Client: What surface does my minibinder cover on ribosomal RNA large subunit methyltransferase H, from a Planctomycetota bacterium?

Target: MAMRIVVVQSGRLRDAQIIALRDDYVKRFKRFGSLVVQEREPRDGTALWPDSSRWKVLVDERGDQHGSEAFARLIAQWTMRHGEVAFAVGGAFGHDPATSAGADAHLSLGAMTLPHQLAHVVLIEQVYRAASILAGTAYHHR

Starting binder: SEEENRELAERVRRRMIILEAAERWIEEGDYTPEEAREILRSIIAMQEEHASELEEALRREPSEELEALLREVRRAIRELRRRLRAV

Predicted starting complex, target first:
């Protein structure tokens, strides 16, 4: 179970406690694979996706919502088929058109309303939980 | 089991760090009263989920750590509800 996850966020996170939490998740994720967080500034006509990205998931309020078990299965399927999964998290006003146009899938973090600066940490927590479920599922067959 | 309880406690504590940041940003940000109320309702809902998970785990077996955390979560919910009414 070697997941390769990239999370691209629009803008820079400045809260020290949230940065520490994000870094702790990245460190702990190493037992499941790699989780890389990239902060990128939006630019006219340029998508946020890394050049190397193979499966591009747009985090957007209109995207599909999933329970934890279903999300875990979806990440497993994406990893198996495509190797690396990239998630793009937008800023206060959503995503640039180029980033949206490049997406292969769409994900909603649910009906929660939180400051937009926290969306990437919420996503990372959900990805970590999904990986933990997969590790438990692989260990406990029934 | 103690391992499952430890993992639950760590998950709740990490998520509470996120929720505490959201609370700070309500005070520091340029949110309308409506936006602030929506954020507070979301934080409350997430803490209520934490309480439900902790209560379920405690029904299965006693745990001083989970009981202390549940008390902390319940206190946070009461404070958040007071803030919601004051917005």
């Amino acid at each position: 179970m070697a997941m390769r996850i990239v999370v691209v966020q629009s803008g820079r996170l400045r809260d020290a406690q949230i940065i520490a939490l994000r870094d702790d998740y990245v460190k702990r994720f190493k037992r499941f694979g790699s989780l890389v967080v990239q902060e990128r500034e939006p630019r006219d006509g340029t998508a946020l996706w890394p050049d190397s990205s193979r499966w591009k998931v747009l985090v957007d309020e209109r995207g599909d919502q999933h329970g934890s078990e279903a999300f875990a299965r979806l990440i497993a399927q994406w990893t198996m088929r495509h190797g690396e999964v990239a998630f793009a998290v937008g800023g206060a006003f959503g995503h640039d058109p180029a980033t949206s146009a490049g997406a292969d899938a769409h994900l909603s973090l649910g009906a929660m309303t939180l400051p937009h600066q926290l969306a990437h940490v919420v996503l990372i927590e959900q990805v970590y939980r999904a990986a933990s479920i997969l590790a438990g599922t692989a260990y406990h067959h029934r | 089991s103690e391992e499952e309880n430890r993992e639950l406690a760590e998950r709740v504590r990490r998520r509470m760090i996120i929720l505490e940041a959201a609370e700070r940003w309500i005070e520091e940000g340029d949110y309308t009263p409506e936006e602030a109320r929506e954020i507070l309702r979301s934080i409350i809902a997430m803490q209520e989920e934490h309480a439900s998970e902790l209560e379920e785990a405690l029904r299965r077996e006693p745990s001083e750590e989970l009981e202390a955390l549940l008390r902390e979560v319940r206190r946070a919910i009461r404070e958040l509800r007071r803030r919601l009414r004051a917005v």

Consultant: Its first helix lies across the target's hydrophobic L21, L118 and V121, with charged residues at the edges. Its second meets the target loop carrying M112, T113 and P115. All structures and binding outcomes here are computed, not measured.

Client: With that as the template, what about I17Y and I18L?

Consultant: The design ranks far worse. Both first-helix isoleucines rest against target L21, and binder I18 also reaches L118 and V121. The variant has no reliable docking position. Altered shapes may spoil the fit, but neither mutation is tested alone.

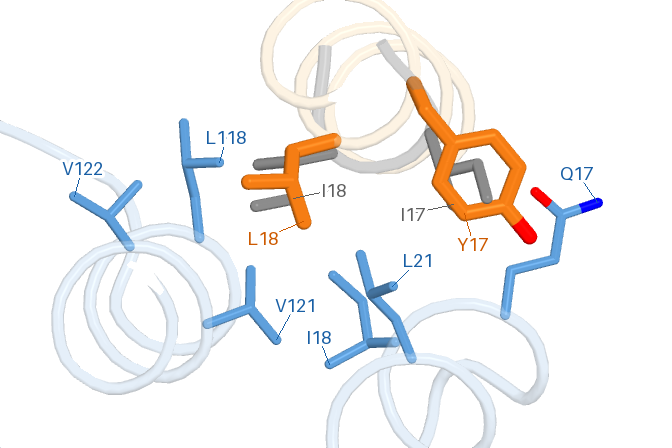
I18L and I17Y near target L21, L118 and V121, with old side chains gray, new ones orange and target residues blue. These views use one predicted model apiece and draw its polar contacts as dashes; the text goes by what most predictions agree on, which may be fewer bonds.

Client: And N5V with W25F?

Consultant: This design is predicted to bind more tightly and becomes the template. Binder position 5 makes no lasting contact either way. F25, in the first helix, keeps tryptophan's partners, target D15, P115, Q117 and L118. The smaller ring may fit more comfortably, though the contacts don't reveal which mutation helps.

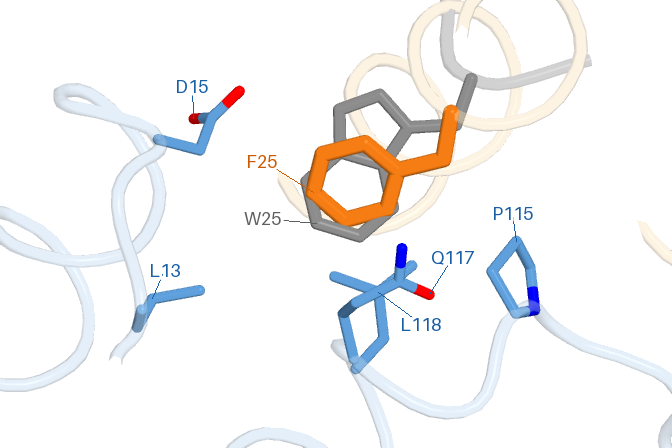
W25F beside target D15, P115, Q117 and L118.

Client: How do R11N, A22D and Y31M fare?

Consultant: They rank far worse, leaving the binding mode uncertain. In the template, binder R11 meets target R129, while A22 and the loop residue Y31 touch target P115. Burying aspartate's charge there could be costly, but the other mutations may contribute.

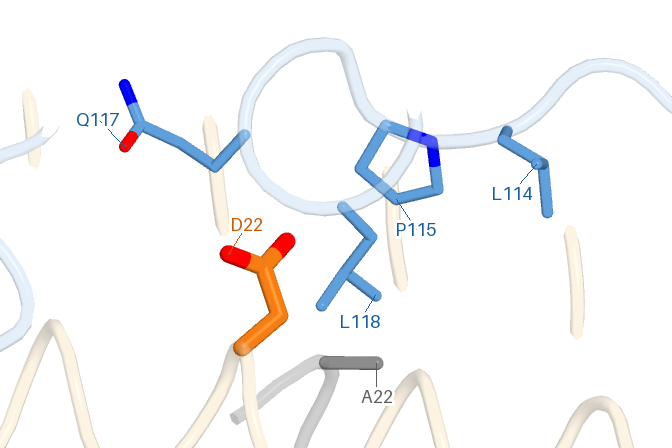
A22D near target L114, P115 and L118.

Client: What about T32S and S42V?

Consultant: They are predicted to weaken binding. Binder loop position 32 stays off the target. In the second helix, S42 hydrogen-bonds to the backbone of target T113; valine lacks the hydroxyl and touches L114 instead. Binder I39 also loses target T113, and binder M46 loses M112, suggesting a looser hold on that loop.

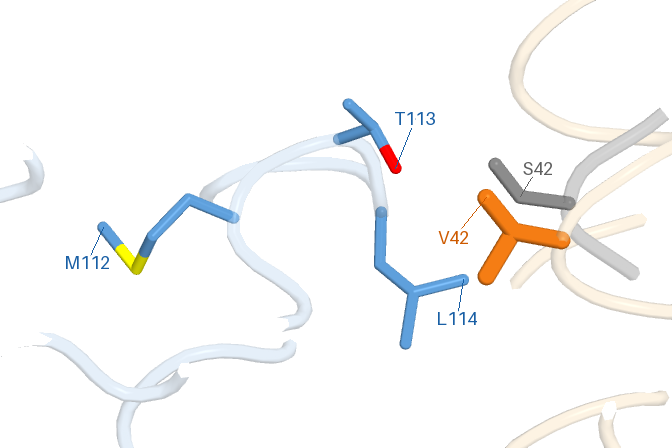
S42V beside target M112, T113 and L114.

Client: Suppose we take E7A, A22P and E53V?

Consultant: That design ranks far worse and has no dependable placement. Of these binder residues, only A22 steadily touches the target, at P115. Proline disrupts helical hydrogen bonding, so a distorted first helix is plausible, though unproven.

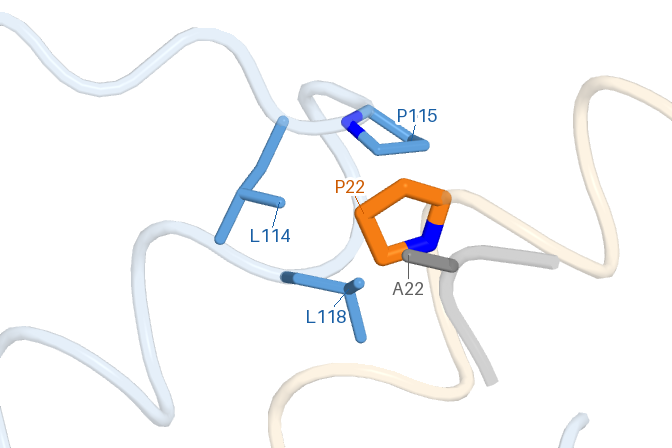
A22P, laid onto the template's pose, near target L114, P115 and L118.

Client: And E38N with S42V?

Consultant: The pair is predicted to impair binding greatly. Binder position 38, in the second helix, only grazes target T113 before and after. V42 trades the backbone hydrogen bond for contact with target A111 and L114. Binder A22, I39 and M46 lose contacts with that loop, apparently outweighing a new salt bridge from binder R14 to target D24.

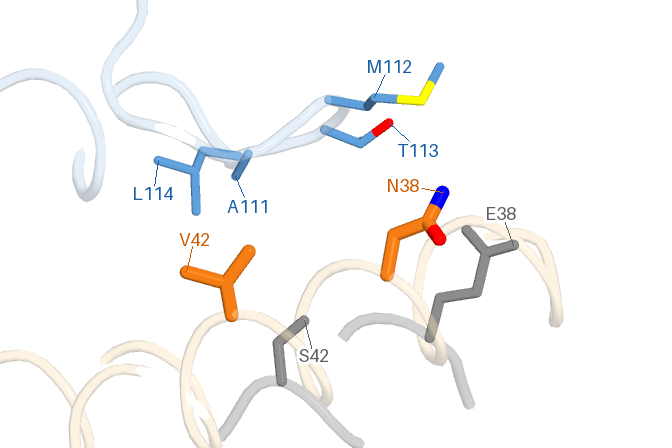
S42V and E38N beside target A111, M112, T113 and L114.

Client: What happens with R24Q and E38L?

Consultant: The design is predicted to bind far more weakly. Binder R24, in the first helix, forms a salt bridge with target D15 and a hydrogen bond with Q17. Neutral glutamine keeps neither, and binder F25 loses D15 too. L38 still just brushes target T113, so the missing charge is the likelier cause.

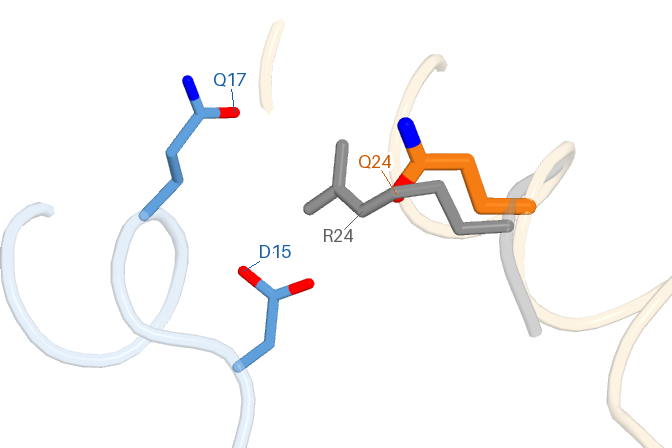
R24Q beside target D15 and Q17.

Client: How about L8Q, R11W and R14L?

Consultant: They rank far worse. In the first helix, W11 spreads across target Y25, E125, Y128 and R129, where arginine meets only R129. L14 keeps target L21 and Y25 but loses arginine's hydrogen bond to Y25; position 8 stays uninvolved. The binder shifts, its I18 and A21 leaving target L118 and its A22 leaving P115. Extra contact at the edge seemingly fails to compensate.

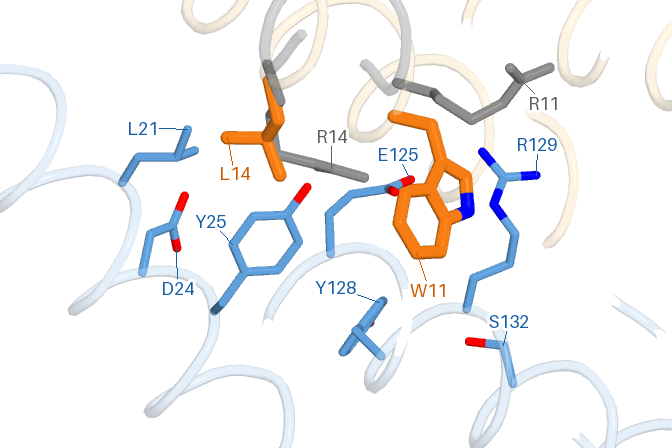
R14L and R11W near target L21, Y25, E125, Y128 and R129.

Client: And R11Y, R24D and E38L?

Consultant: Together they are predicted to diminish binding. Binder Y11 removes a like-charge pairing, hydrogen-bonds to target R129 and touches Y139, while binder L38 settles against T113. However, binder D24 loses arginine's links to target D15 and Q17, and would tend to repel D15. That again suggests a positive charge suits this position.

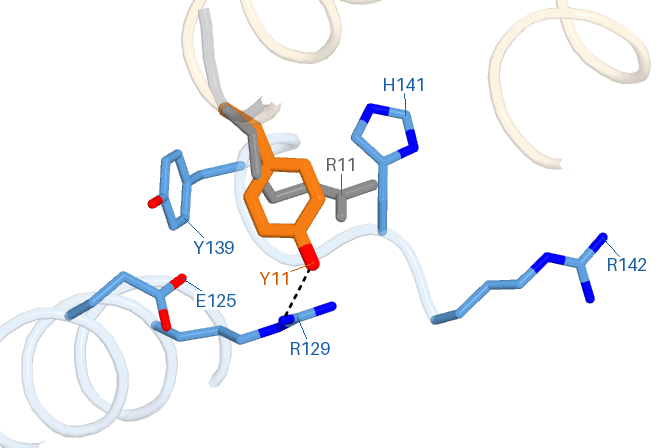
R11Y near target E125, R129 and Y139.

Client: What do E10D and I39S do?

Consultant: They rank worse. Binder E10 skims target R28, and the shorter aspartate loses touch. In the second helix, I39 lies against target T113 and P115; serine substitutes a hydrogen bond to T113's backbone. That bond may not repay the lost hydrophobic cover.

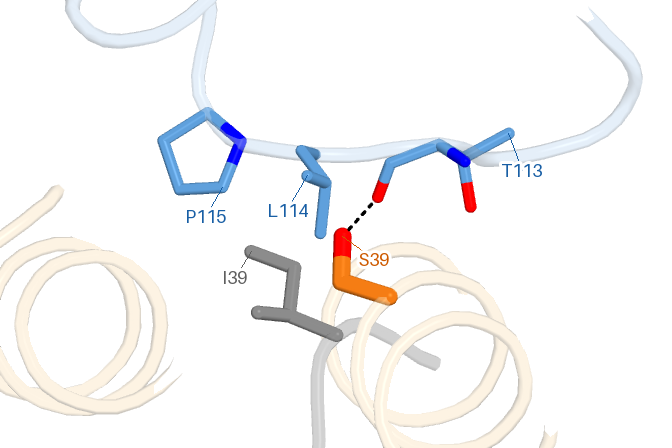
I39S beside target T113, L114 and P115.

Client: What about E38N, S42V and H50A?

Consultant: This combination is predicted to strengthen binding and becomes the template. The binder shifts: N38's amide now hydrogen-bonds to the backbone of target M112, and V42 leaves T113 for L114. Binder E7 gains a salt bridge with target R31, and binder R11 reaches Y128, although binder I18 and A21 lose L118.

Without H50A, the same pair ranks far worse, so H50A makes the difference in this setting. Yet neither residue at this second-helix position steadily touches the target. Perhaps the smaller side chain permits the new placement indirectly.

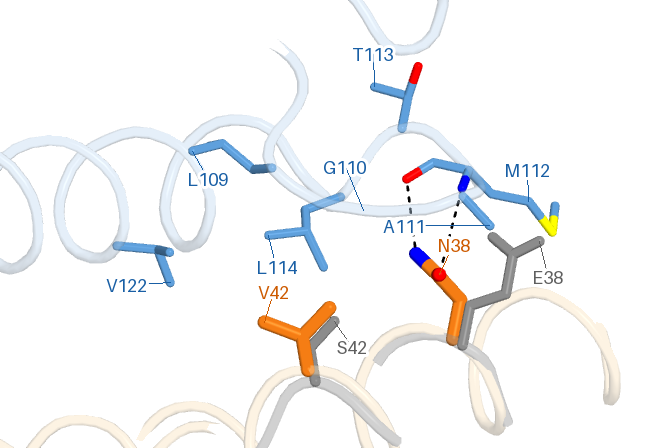
S42V and E38N near target M112, T113 and L114, with the old binder laid onto the new pose.

Client: And E7V with E10K?

Consultant: Binding is predicted to weaken sharply. In the template, these first-helix glutamates form salt bridges, E7 with target R31 and E10 with R28. Valine hardly reaches R31, and lysine puts a positive charge beside R28. This basic edge appears to prefer acidic partners.

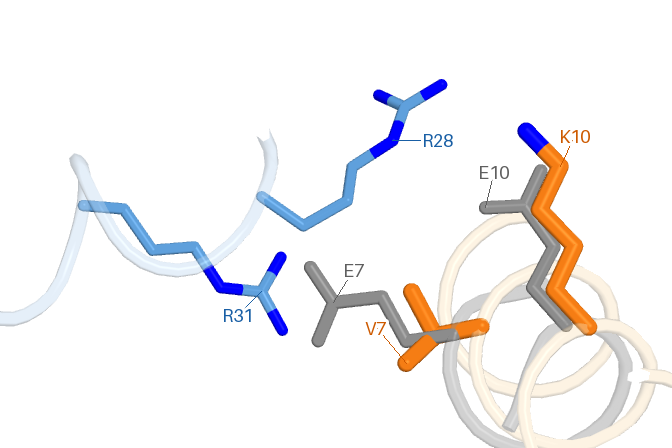
E7V and E10K beside target R28 and R31.

Client: How do E4Y and T32S compare?

Consultant: They are predicted to boost binding, and the template takes both. Near the binder's N-terminus, Y4 rests against target Y139, where glutamate has no stable contact. Position 32 remains off the interface. The aromatic pairing is the likely benefit, although it isn't tested alone.

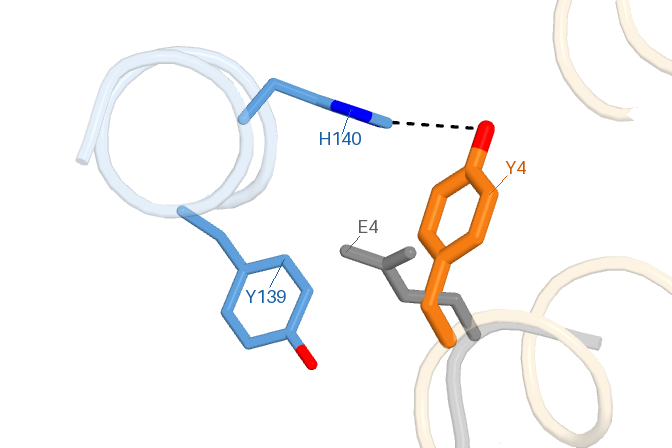
E4Y near target Y139 and H140.

Client: What about E27R and R60E?

Consultant: The design ranks about the same, so the template stays. Neither binder position, in the first and second helix respectively, holds a contact before or after, which may explain why reversing their charges is tolerated.

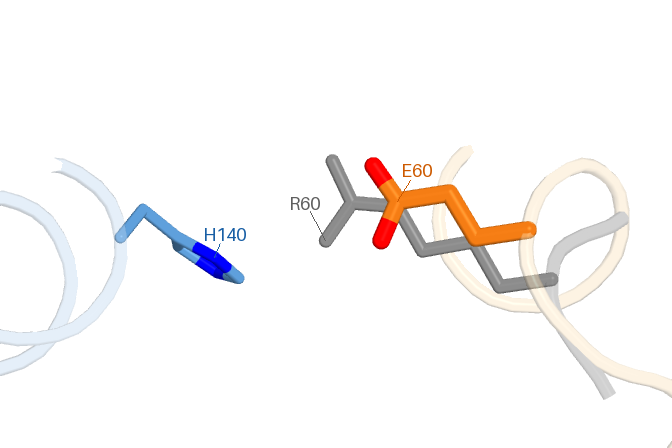
R60E with target H140.

Client: And R15L with N38Q?

Consultant: Predicted binding is essentially unchanged, and neither is kept. Binder L15 still touches target E125 but loses arginine's salt bridge, which binder R11 takes over. The longer Q38 gives up asparagine's hydrogen bonds to the backbone of target A111 and M112. Rearranged charge pairs may offset the losses.

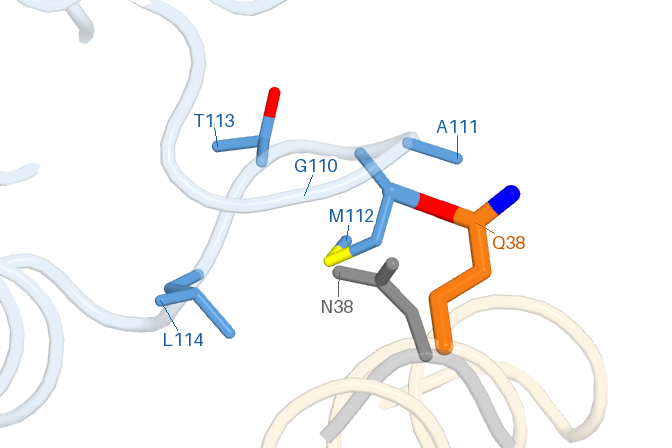
N38Q beside target A111, M112 and T113.

Client: What of A36K and E53D?

Consultant: They rank about level with the template, which stands. In the second helix, position 36 stays clear of the target. D53 packs less against target R129 than glutamate does but keeps the salt bridge, suggesting that charge matters more than length there.

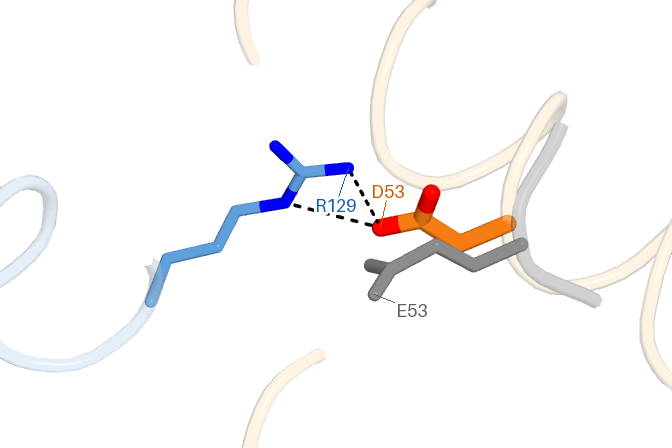
E53D beside target R129.

Client: Which design is best overall?

Consultant: The one carrying E4Y, N5V, W25F, T32S, E38N, S42V and H50A. It ranks far better than the start, with a confidently predicted interface.

Final binder: SEEYVRELAERVRRRMIILEAAERFIEEGDYSPEEARNILRVIIAMQEEAASELEEALRREPSEELEALLREVRRAIRELRRRLRAV

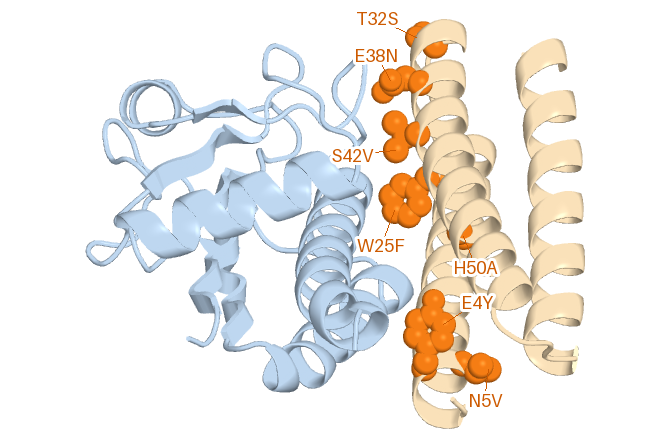
The final complex, with the target pale blue, the binder pale orange and side chains that differ from the start as orange spheres.

Client: So what does this target want from a binder?

Consultant: The predictions favor a hydrophobic center: binder I17 and I18 against target L21, small A22 against L118, aromatic F25 over I18 and L118, and Y31 and I39 on P115. Around it, they favor complementary charges: binder R24 for target D15, E7 and E10 for R31 and R28, and an acid at position 53 for R129. Binder Y4 against target Y139 appears to extend the interface.

At the target loop, binder N38 and V42 are favored when H50A accompanies them, though glutamine at 38 is tolerated alongside R15L. Since the mutations come in groups, individual blame is tentative, but the predictions advise against reshaping binder positions 17 and 18, placing aspartate or proline at 22, removing the positive charge at 24, putting serine at 39, or stripping the acids from 7 and 10.